Engineer: What surface does the binder cover?

Analyst: A stretch of strands and neighbouring loops on a DUF4468 domain-containing protein from Sinomicrobium. Every structure and outcome here is a computational prediction, not an assay result.

Engineer: The target sequence is: MKTYYVLLLMIFSMAAQAQLKPTHIFLSTGEKMVVKGKLRRDVFIYKRYDGDKRKKIGFDEIDHVDIFETKDSITRYRRIRVQDEEKPVVVQEVKTGKVNLYMASFGVRTAMPMSSAGGFGGFGIPMTYDIENYYLRREGEKKAVHLGANKLFTNNFREAASDYFKDCPPLVEKIQQKTFKKRHLKEIVRFYNTECR

The starting minibinder, our first parent sequence, is: MSKAEEAFEALGIEPMDKNLNEFNESRKVTAVREILKHIGKQYLKAGQLDELEAVIKFLRDDGFFDDQFVEEVLEQ

Predicted starting complex, target first:
């Protein structure tokens, strides 16, 4: 009984690591490629046919990729330029419209800060985190803004968000009344794109 | 060395993907704040107020303390 339970766990783990998904790659030239692939950092790993070796293509040749999570669910990735950053960033499109919301997740590892007591936690406990970095870009603008880079967004979210969205008074009202807080960033962008004129 | 790089070293923060060694300042600041908010929440819930105070002092001394820490950890 334990033997095939462990076997099933290993098979499940291997399948989760090896998966390539149906993907449409839209090249900068306008050409579309239909492949199976996955995003790895800032390159796309793919193969056209099941017998093929995996190939790499950089986002300097790609306009965007659509990864089919299911038949009806697509995750879209593109490369964007960010204000005050020299290198473009490969990001997921979270919301699109008059204001676009993008996200890039970066994994980090750290030891937990030392306990003053020193008991169980006398030395750091290794922990891993996926840190989500959000970016906003208005339609027609060349560069996105990283929310962590804008001191007003980090120090005074209500004031900064109210100014950024000031062309939509109903949204500003919800922000000022704390109906929308920083944790509602997705809902804020959705509201702007659907309710604001 | 920037304040965010010093905080990374002091906290022992490492990128999981070593090809991301070019973490820029804003990503490092975001990571420091998010990690310490998570840890601060755990300390507060556990009643470990001396440890929470140490987190707050670390953030203040390095210039990372912000209204998000107050809102997410101290006022909720």
């Amino acid at each position: 009984m334990k033997t095939y339970y462990v076997l099933l766990l290993m098979i499940f783990s291997m399948a989760a690591q090896a998966q390539l998904k149906p993907t449409h790659i839209f090249l900068s030239t306008g050409e579309k490629m239909v492949v199976k692939g996955k995003l790895r950092r800032d390159v796309f790993i793919y193969k056209r046919y099941d017998g093929d070796k995996r190939k790499k293509i950089g986002f300097d040749e790609i306009d965007h990729v659509d990864i089919f999570e299911t038949k009806d669910s697509i995750t879209r990735y593109r490369r964007i330029r960010v204000q005050d950053e020299e290198k473009p960033v490969v990001v997921q499109e979270v919301k699109t419209g008059k204001v676009n919301l993008y996200m890039a997740s970066f994994g980090v590892r750290t030891a937990m800060p030392m306990s003053s007591a020193g008991g169980f936690g006398g030395f750091g406990i290794p922990m891993t985190y996926d840190i989500e970095n959000y970016y906003l870009r208005r339609e027609g603008e060349k560069k996105a803004v990283h929310l962590g880079a804008n001191k007003l967004f980090t120090n005074n979210f209500r004031e900064a968000a109210s100014d950024y969205f000031k062309d939509c008074p109903p949204l500003v009202e919800k922000i000022q009344q704390k109906t929308f807080k920083k944790r509602h960033l997705k809902e804020i962008v959705r509201f702007y794109n659907t309710e604001c004129r | 060395m920037s304040k965010a790089e010093e905080a990374f070293e002091a906290l022992g923060i490492e990128p999981m993907d070593k090809n991301l060694n070019e973490f820029n300042e804003s990503r490092k600041v975001t990571a420091v704040r998010e990690i310490l908010k998570h840890i601060g929440k755990q300390y507060l819930k556990a009643g470990q107020l001396d440890e929470l105070e140490a987190v707050i002092k670390f953030l203040r001394d390095d210039g990372f303390f912000d209204d998000q820490f107050v809102e997410e950890v101290l006022e909720q």

What is the expected outcome of editing the binder with histidine in place of Leu11, and aspartate in place of both Ile13 and Leu20?

Analyst: Probably greatly diminished binding, with no reliable pose. Ile13 rests on the target's Val108 and Thr110, and Leu20 on its Phe106. Charges plausibly suit these greasy contacts poorly.

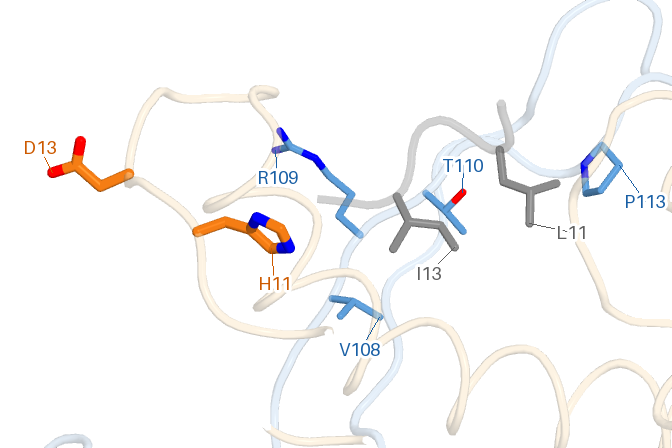
Histidine in place of Leu11 and aspartate in place of Ile13, overlaid on the parent's pose near target Val108 and Thr110 (old side chains gray, new orange, target blue). Dashes in these pictures mark polar contacts in a single prediction; the discussion ignores those that don't recur across predictions.

Engineer: Would leucine in place of Met16, phenylalanine in place of Lys18, glutamate in place of Arg27 and alanine in place of Gln42 bind less well?

Analyst: No, far better in the prediction, making this the parent sequence. Leu16 keeps the backbone bond to target Gly107. Phe18 lies against target Arg41 and Phe106, where lysine had no lasting contact. Position 27 switches its salt bridge from target Glu85 to Arg41. Replacing positive charges near that arginine may help, though no edit is isolated.

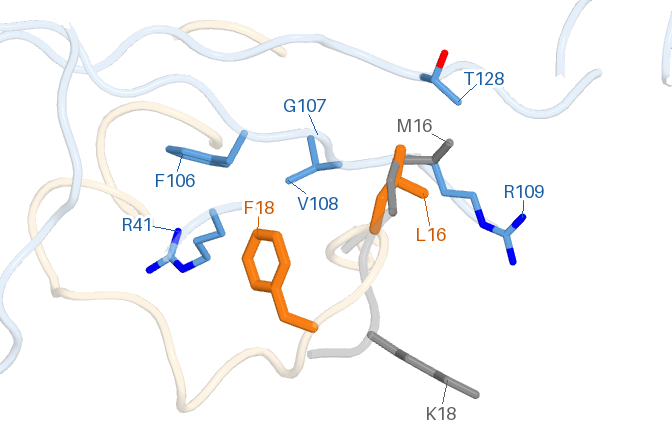
Leucine in place of Met16 and phenylalanine in place of Lys18, near target Arg41, Phe106 and Gly107.

Engineer: Do glycine in place of Leu11, threonine in place of Val29 and tyrosine in place of Ile39 weaken the interaction?

Analyst: Yes, the model has it weakening. Tyr39 trades target Phe120 for Met112, Pro113, Tyr129 and a hydrogen bond to Thr110. However, the binder's Glu14 loses its backbone pairing and salt bridge with target Arg109, perhaps outweighing that gain.

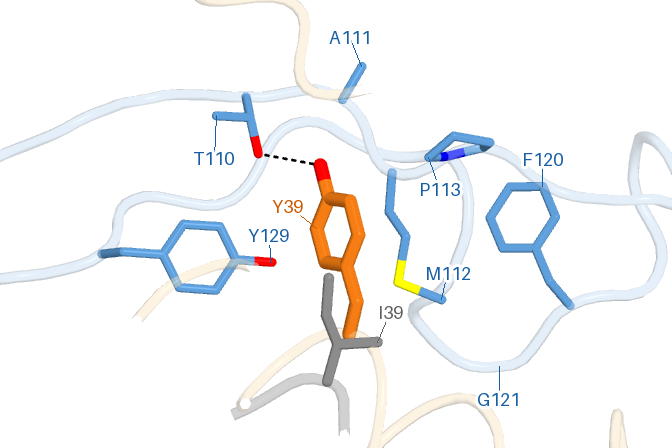
Tyrosine in place of Ile39, among target Thr110, Met112, Pro113 and Tyr129.

Engineer: Is a variant with lysine in place of Leu44 and glutamate in place of Gln68 an upgrade or a downgrade?

Analyst: A large predicted downgrade. Position 68 only grazes the target and position 44 stays clear, yet the pose moves, and the binder's Glu14 slips from target Arg109 to Ala111. The edited residues' contacts don't explain this.

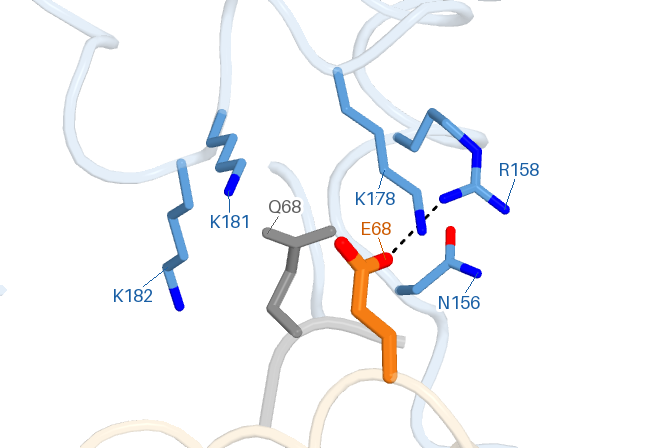
Glutamate in place of Gln68, near target Asn156, Arg158 and Lys182.

Engineer: What's the effect of valine in place of Leu11, lysine in place of Glu22, tyrosine in place of Ala31 and tryptophan in place of Glu72?

Analyst: Negative, strongly so in the prediction, and no dependable pose emerges. Ala31 sits against target Phe106 and Ile131, where tyrosine may not fit. Lys22 could also bring positive charge toward target Arg41.

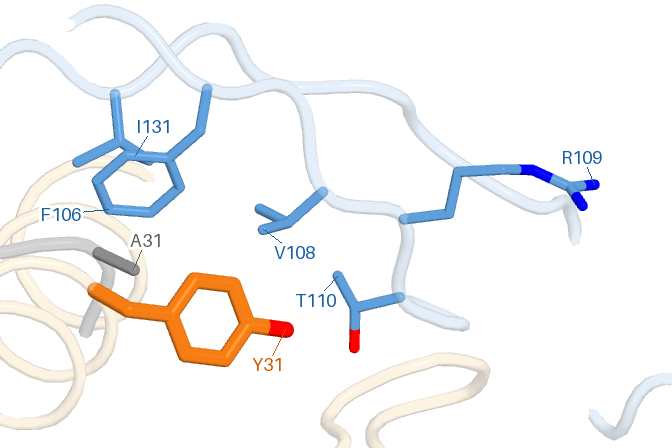
Tyrosine in place of Ala31, near target Phe106, Val108 and Ile131.

Engineer: What do you expect from phenylalanine in place of Ala31 and tryptophan in place of His38?

Analyst: Probably much diminished binding. Both rings keep the old contacts, Phe31 adding target Asn133 and Trp38 adding target Thr128, but the binder's Glu27 leaves target Phe106. Like the previous round, this suggests bulk at position 31 props the helix away, though neither round isolates it.

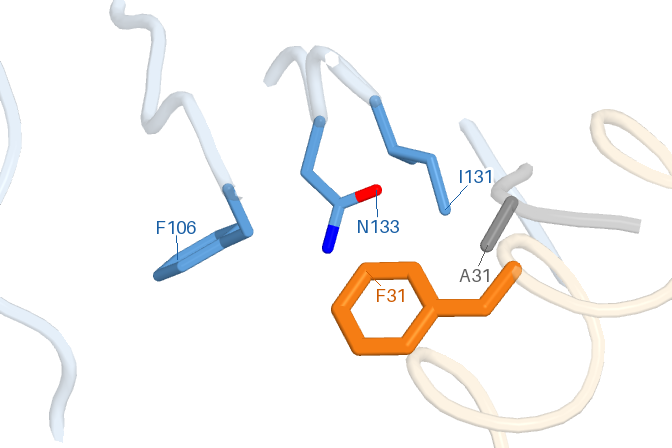
Phenylalanine in place of Ala31, beside target Phe106, Ile131 and Asn133.

Engineer: Would glutamate in place of Gly12, methionine in place of Phe23 and isoleucine in place of Val29 bind less well?

Analyst: No, it is predicted to bind better, and becomes the parent sequence. Met23 keeps target Phe106 but gives up Arg41 and Val108, while positions 12 and 29 remain peripheral. Elsewhere, the binder's Leu11 settles on target Met112, and Leu16 on target Thr128. Flexible methionine might let the loop seat better, but the contacts leave the cause open.

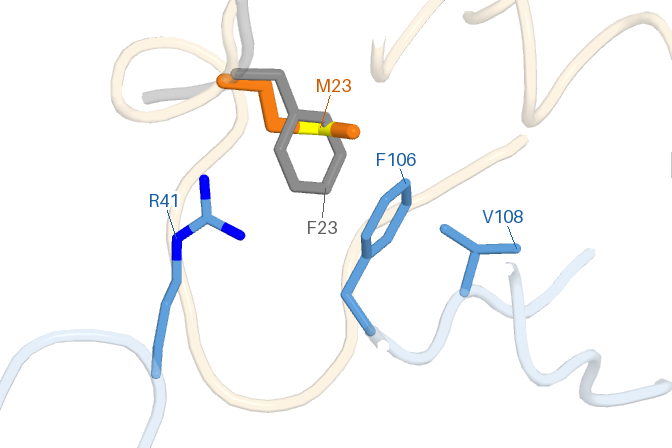
Methionine in place of Phe23, near target Arg41, Phe106 and Val108.

Engineer: Do lysine in place of Glu14 and tyrosine in place of both Phe18 and Phe65 weaken the interaction?

Analyst: Yes, sharply, according to the model. Tyr18 keeps phenylalanine's partners and position 65 stays marginal. Lys14 retains the backbone pairing with target Arg109 but loses the salt bridge, making the charge reversal the likeliest cause.

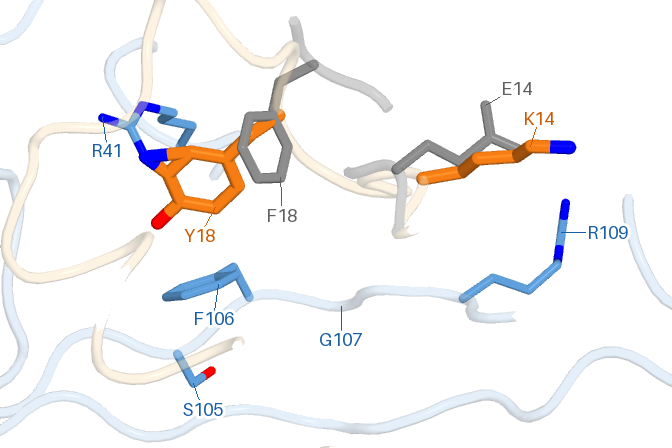
Tyrosine in place of Phe18 and lysine in place of Glu14, near target Arg41, Phe106 and Arg109.

Engineer: Upgrade or downgrade: serine in place of both Ile29 and Thr30, leucine in place of Tyr43 and valine in place of Glu51?

Analyst: A steep computed downgrade, with a shifted pose. Ser30 still hydrogen-bonds to target Asn133 but, lacking threonine's methyl, no longer rests on Ile131. Positions 43 and 51 let go of target Met114 and Gly118. The smaller side chains seem to give up useful packing.

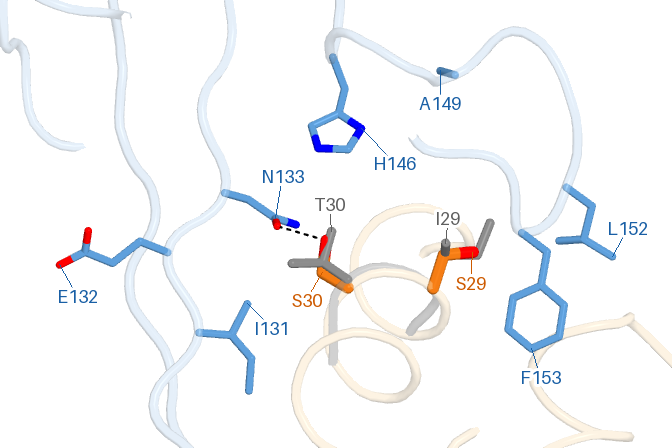
Serine in place of Thr30 and Ile29, near target Ile131, Asn133 and Leu152.

Engineer: What's the effect of histidine in place of Phe18, aspartate in place of Glu22, asparagine in place of Glu25 and threonine in place of Gln68?

Analyst: Negative, as modelled. Asp22 exchanges a backbone hydrogen bond with target Arg41 for a salt bridge to Lys87. The others keep their partners, though the more polar His18 may cover target Phe106 less effectively.

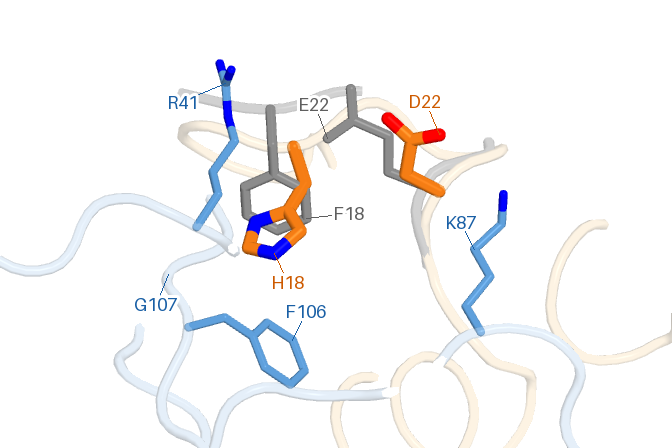
Histidine in place of Phe18 and aspartate in place of Glu22, near target Arg41, Lys87 and Phe106.

Engineer: What is the expected outcome of lysine in place of Ile39 and methionine in place of Ala42?

Analyst: Probably improved binding, and both edits enter the parent sequence. Ile39 only brushed target Tyr129, and Ala42 had no stable partner. Both replacements reach target Met112. Long, flexible chains plausibly suit it, since even lysine has a hydrocarbon stem to pack with.

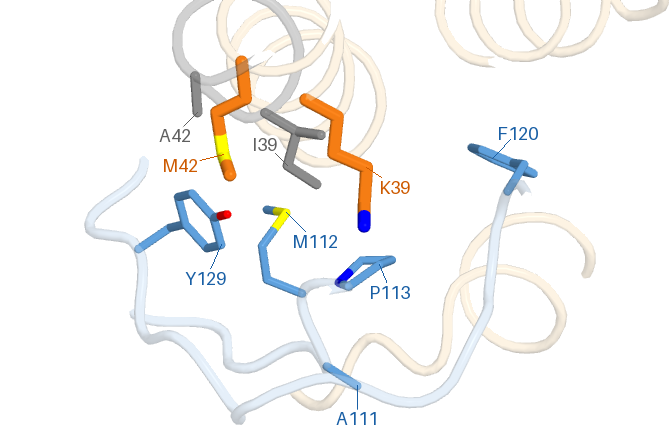
Lysine in place of Ile39 and methionine in place of Ala42, near target Met112 and Tyr129.

Engineer: Would aspartate in place of Ile13, asparagine in place of Gln48 and leucine in place of Val55 bind less well?

Analyst: Yes, far less well in the prediction. Asp13 leaves target Val108 to hydrogen-bond with Thr110, and its loop slides along the target strand, breaking the pairing with Arg109. Positions 48 and 55 lose target Ser115 and Phe120. Together with the first round, this suggests a nonpolar residue 13 helps hold the loop in register.

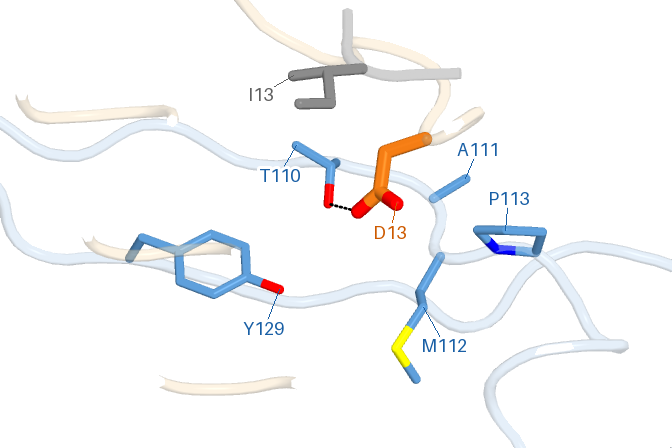
Aspartate in place of Ile13, with the old binder overlaid on the new pose, near target Thr110 and Met112.

Engineer: Do arginine in place of both Leu11 and Asp66, alanine in place of Arg33 and tyrosine in place of Phe64 weaken the interaction?

Analyst: Yes, the predicted weakening is severe, leaving no trustworthy pose. Alanine cannot reproduce Arg33's hydrogen bonds to the backbone of target Ala149 and Lys151. Leu11 and Phe64 lie against target Phe120 and Leu152, which may tolerate polar groups poorly.

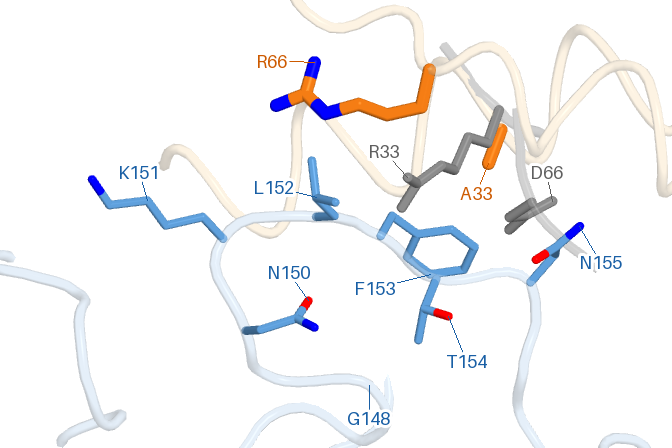
Alanine in place of Arg33 and arginine in place of Asp66, near target Lys151, Leu152 and Asn155.

Engineer: Is a variant with tryptophan in place of Glu27 and serine in place of Asp66 an upgrade or a downgrade?

Analyst: A major downgrade, by prediction. Trp27 spreads across target Val89, Ala104, Phe106 and Asn133 and hydrogen-bonds to Tyr135. But the salt bridge to target Arg41 disappears, Ser66 loosens from target Asn155, and the pose shifts. The added packing apparently cannot compensate.

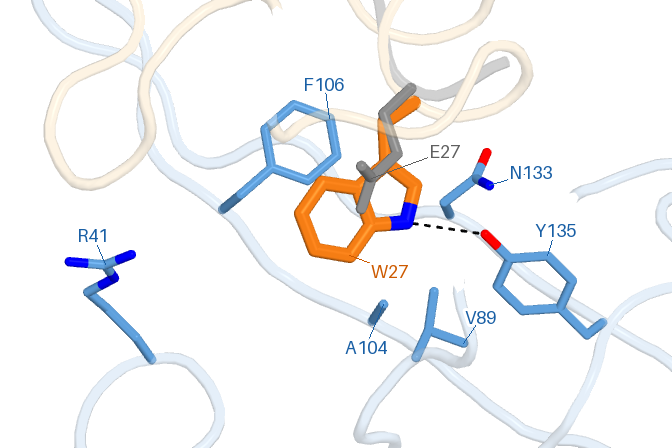
Tryptophan in place of Glu27, among target Arg41, Val89, Phe106 and Tyr135.

Engineer: What's the effect of aspartate in place of Met23, tryptophan in place of Leu36, serine in place of Gln48 and arginine in place of Phe58?

Analyst: Negative, heavily so in the model, which finds no convincing pose. Leu36 and Phe58 both enclose target Phe120, and Met23 covers target Phe106. Charge or excess bulk probably disrupts these hydrophobic contacts.

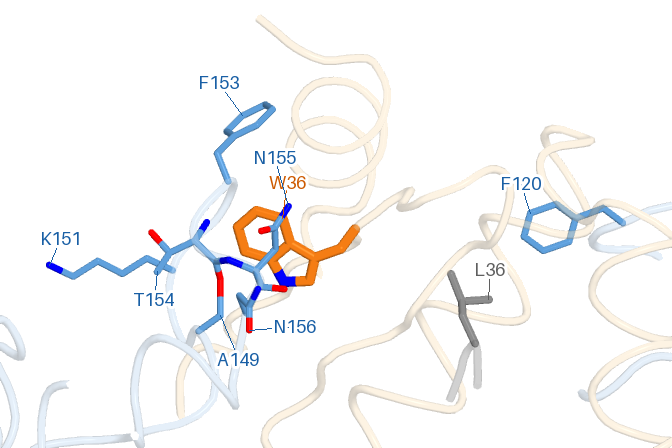
Tryptophan in place of Leu36, overlaid on the parent's pose near target Phe120 and Phe153.

Engineer: Which design comes out best?

Analyst: The parent sequence combining rounds two, seven and eleven, predicted to bind far better than the start: MSKAEEAFEALEIEPLDFNLNEMNESEKITAVREILKHKGKMYLKAGQLDELEAVIKFLRDDGFFDDQFVEEVLEQ

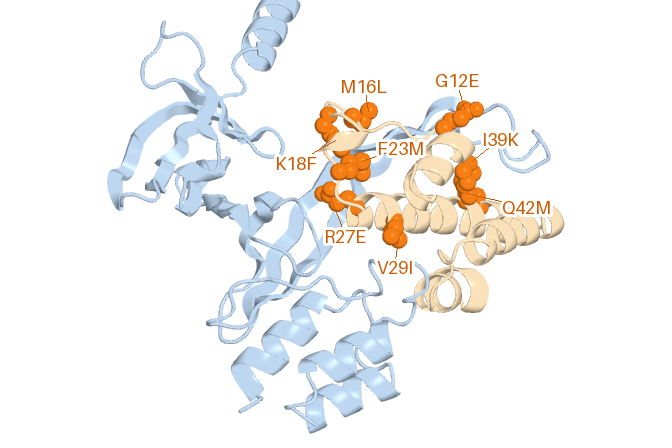
The final complex, with the target pale blue, the binder pale orange and side chains changed from the start as orange spheres.

Engineer: What does this target want from a binder?

Analyst: The predictions favor a loop paired with the target's strand at Gly107 and Arg109, with nonpolar binder residues at 13 and 16. They favor glutamates at 14 and 27, facing target Arg109 and Arg41. Target Phe106 takes the binder's Phe18, Met23 and small Ala31, while target Phe120 takes the hydrophobic Leu11, Leu36, Val55 and Phe58. Long chains at binder positions 39 and 42 reach target Met112, and the binder's Thr30 and Arg33 supply hydrogen bonds.

Since edits come in groups, each preference is an inference. The predictions argue against charge on the hydrophobic patches, large rings at 27 or 31, positive charge at 14, and changes that slide the loop out of register.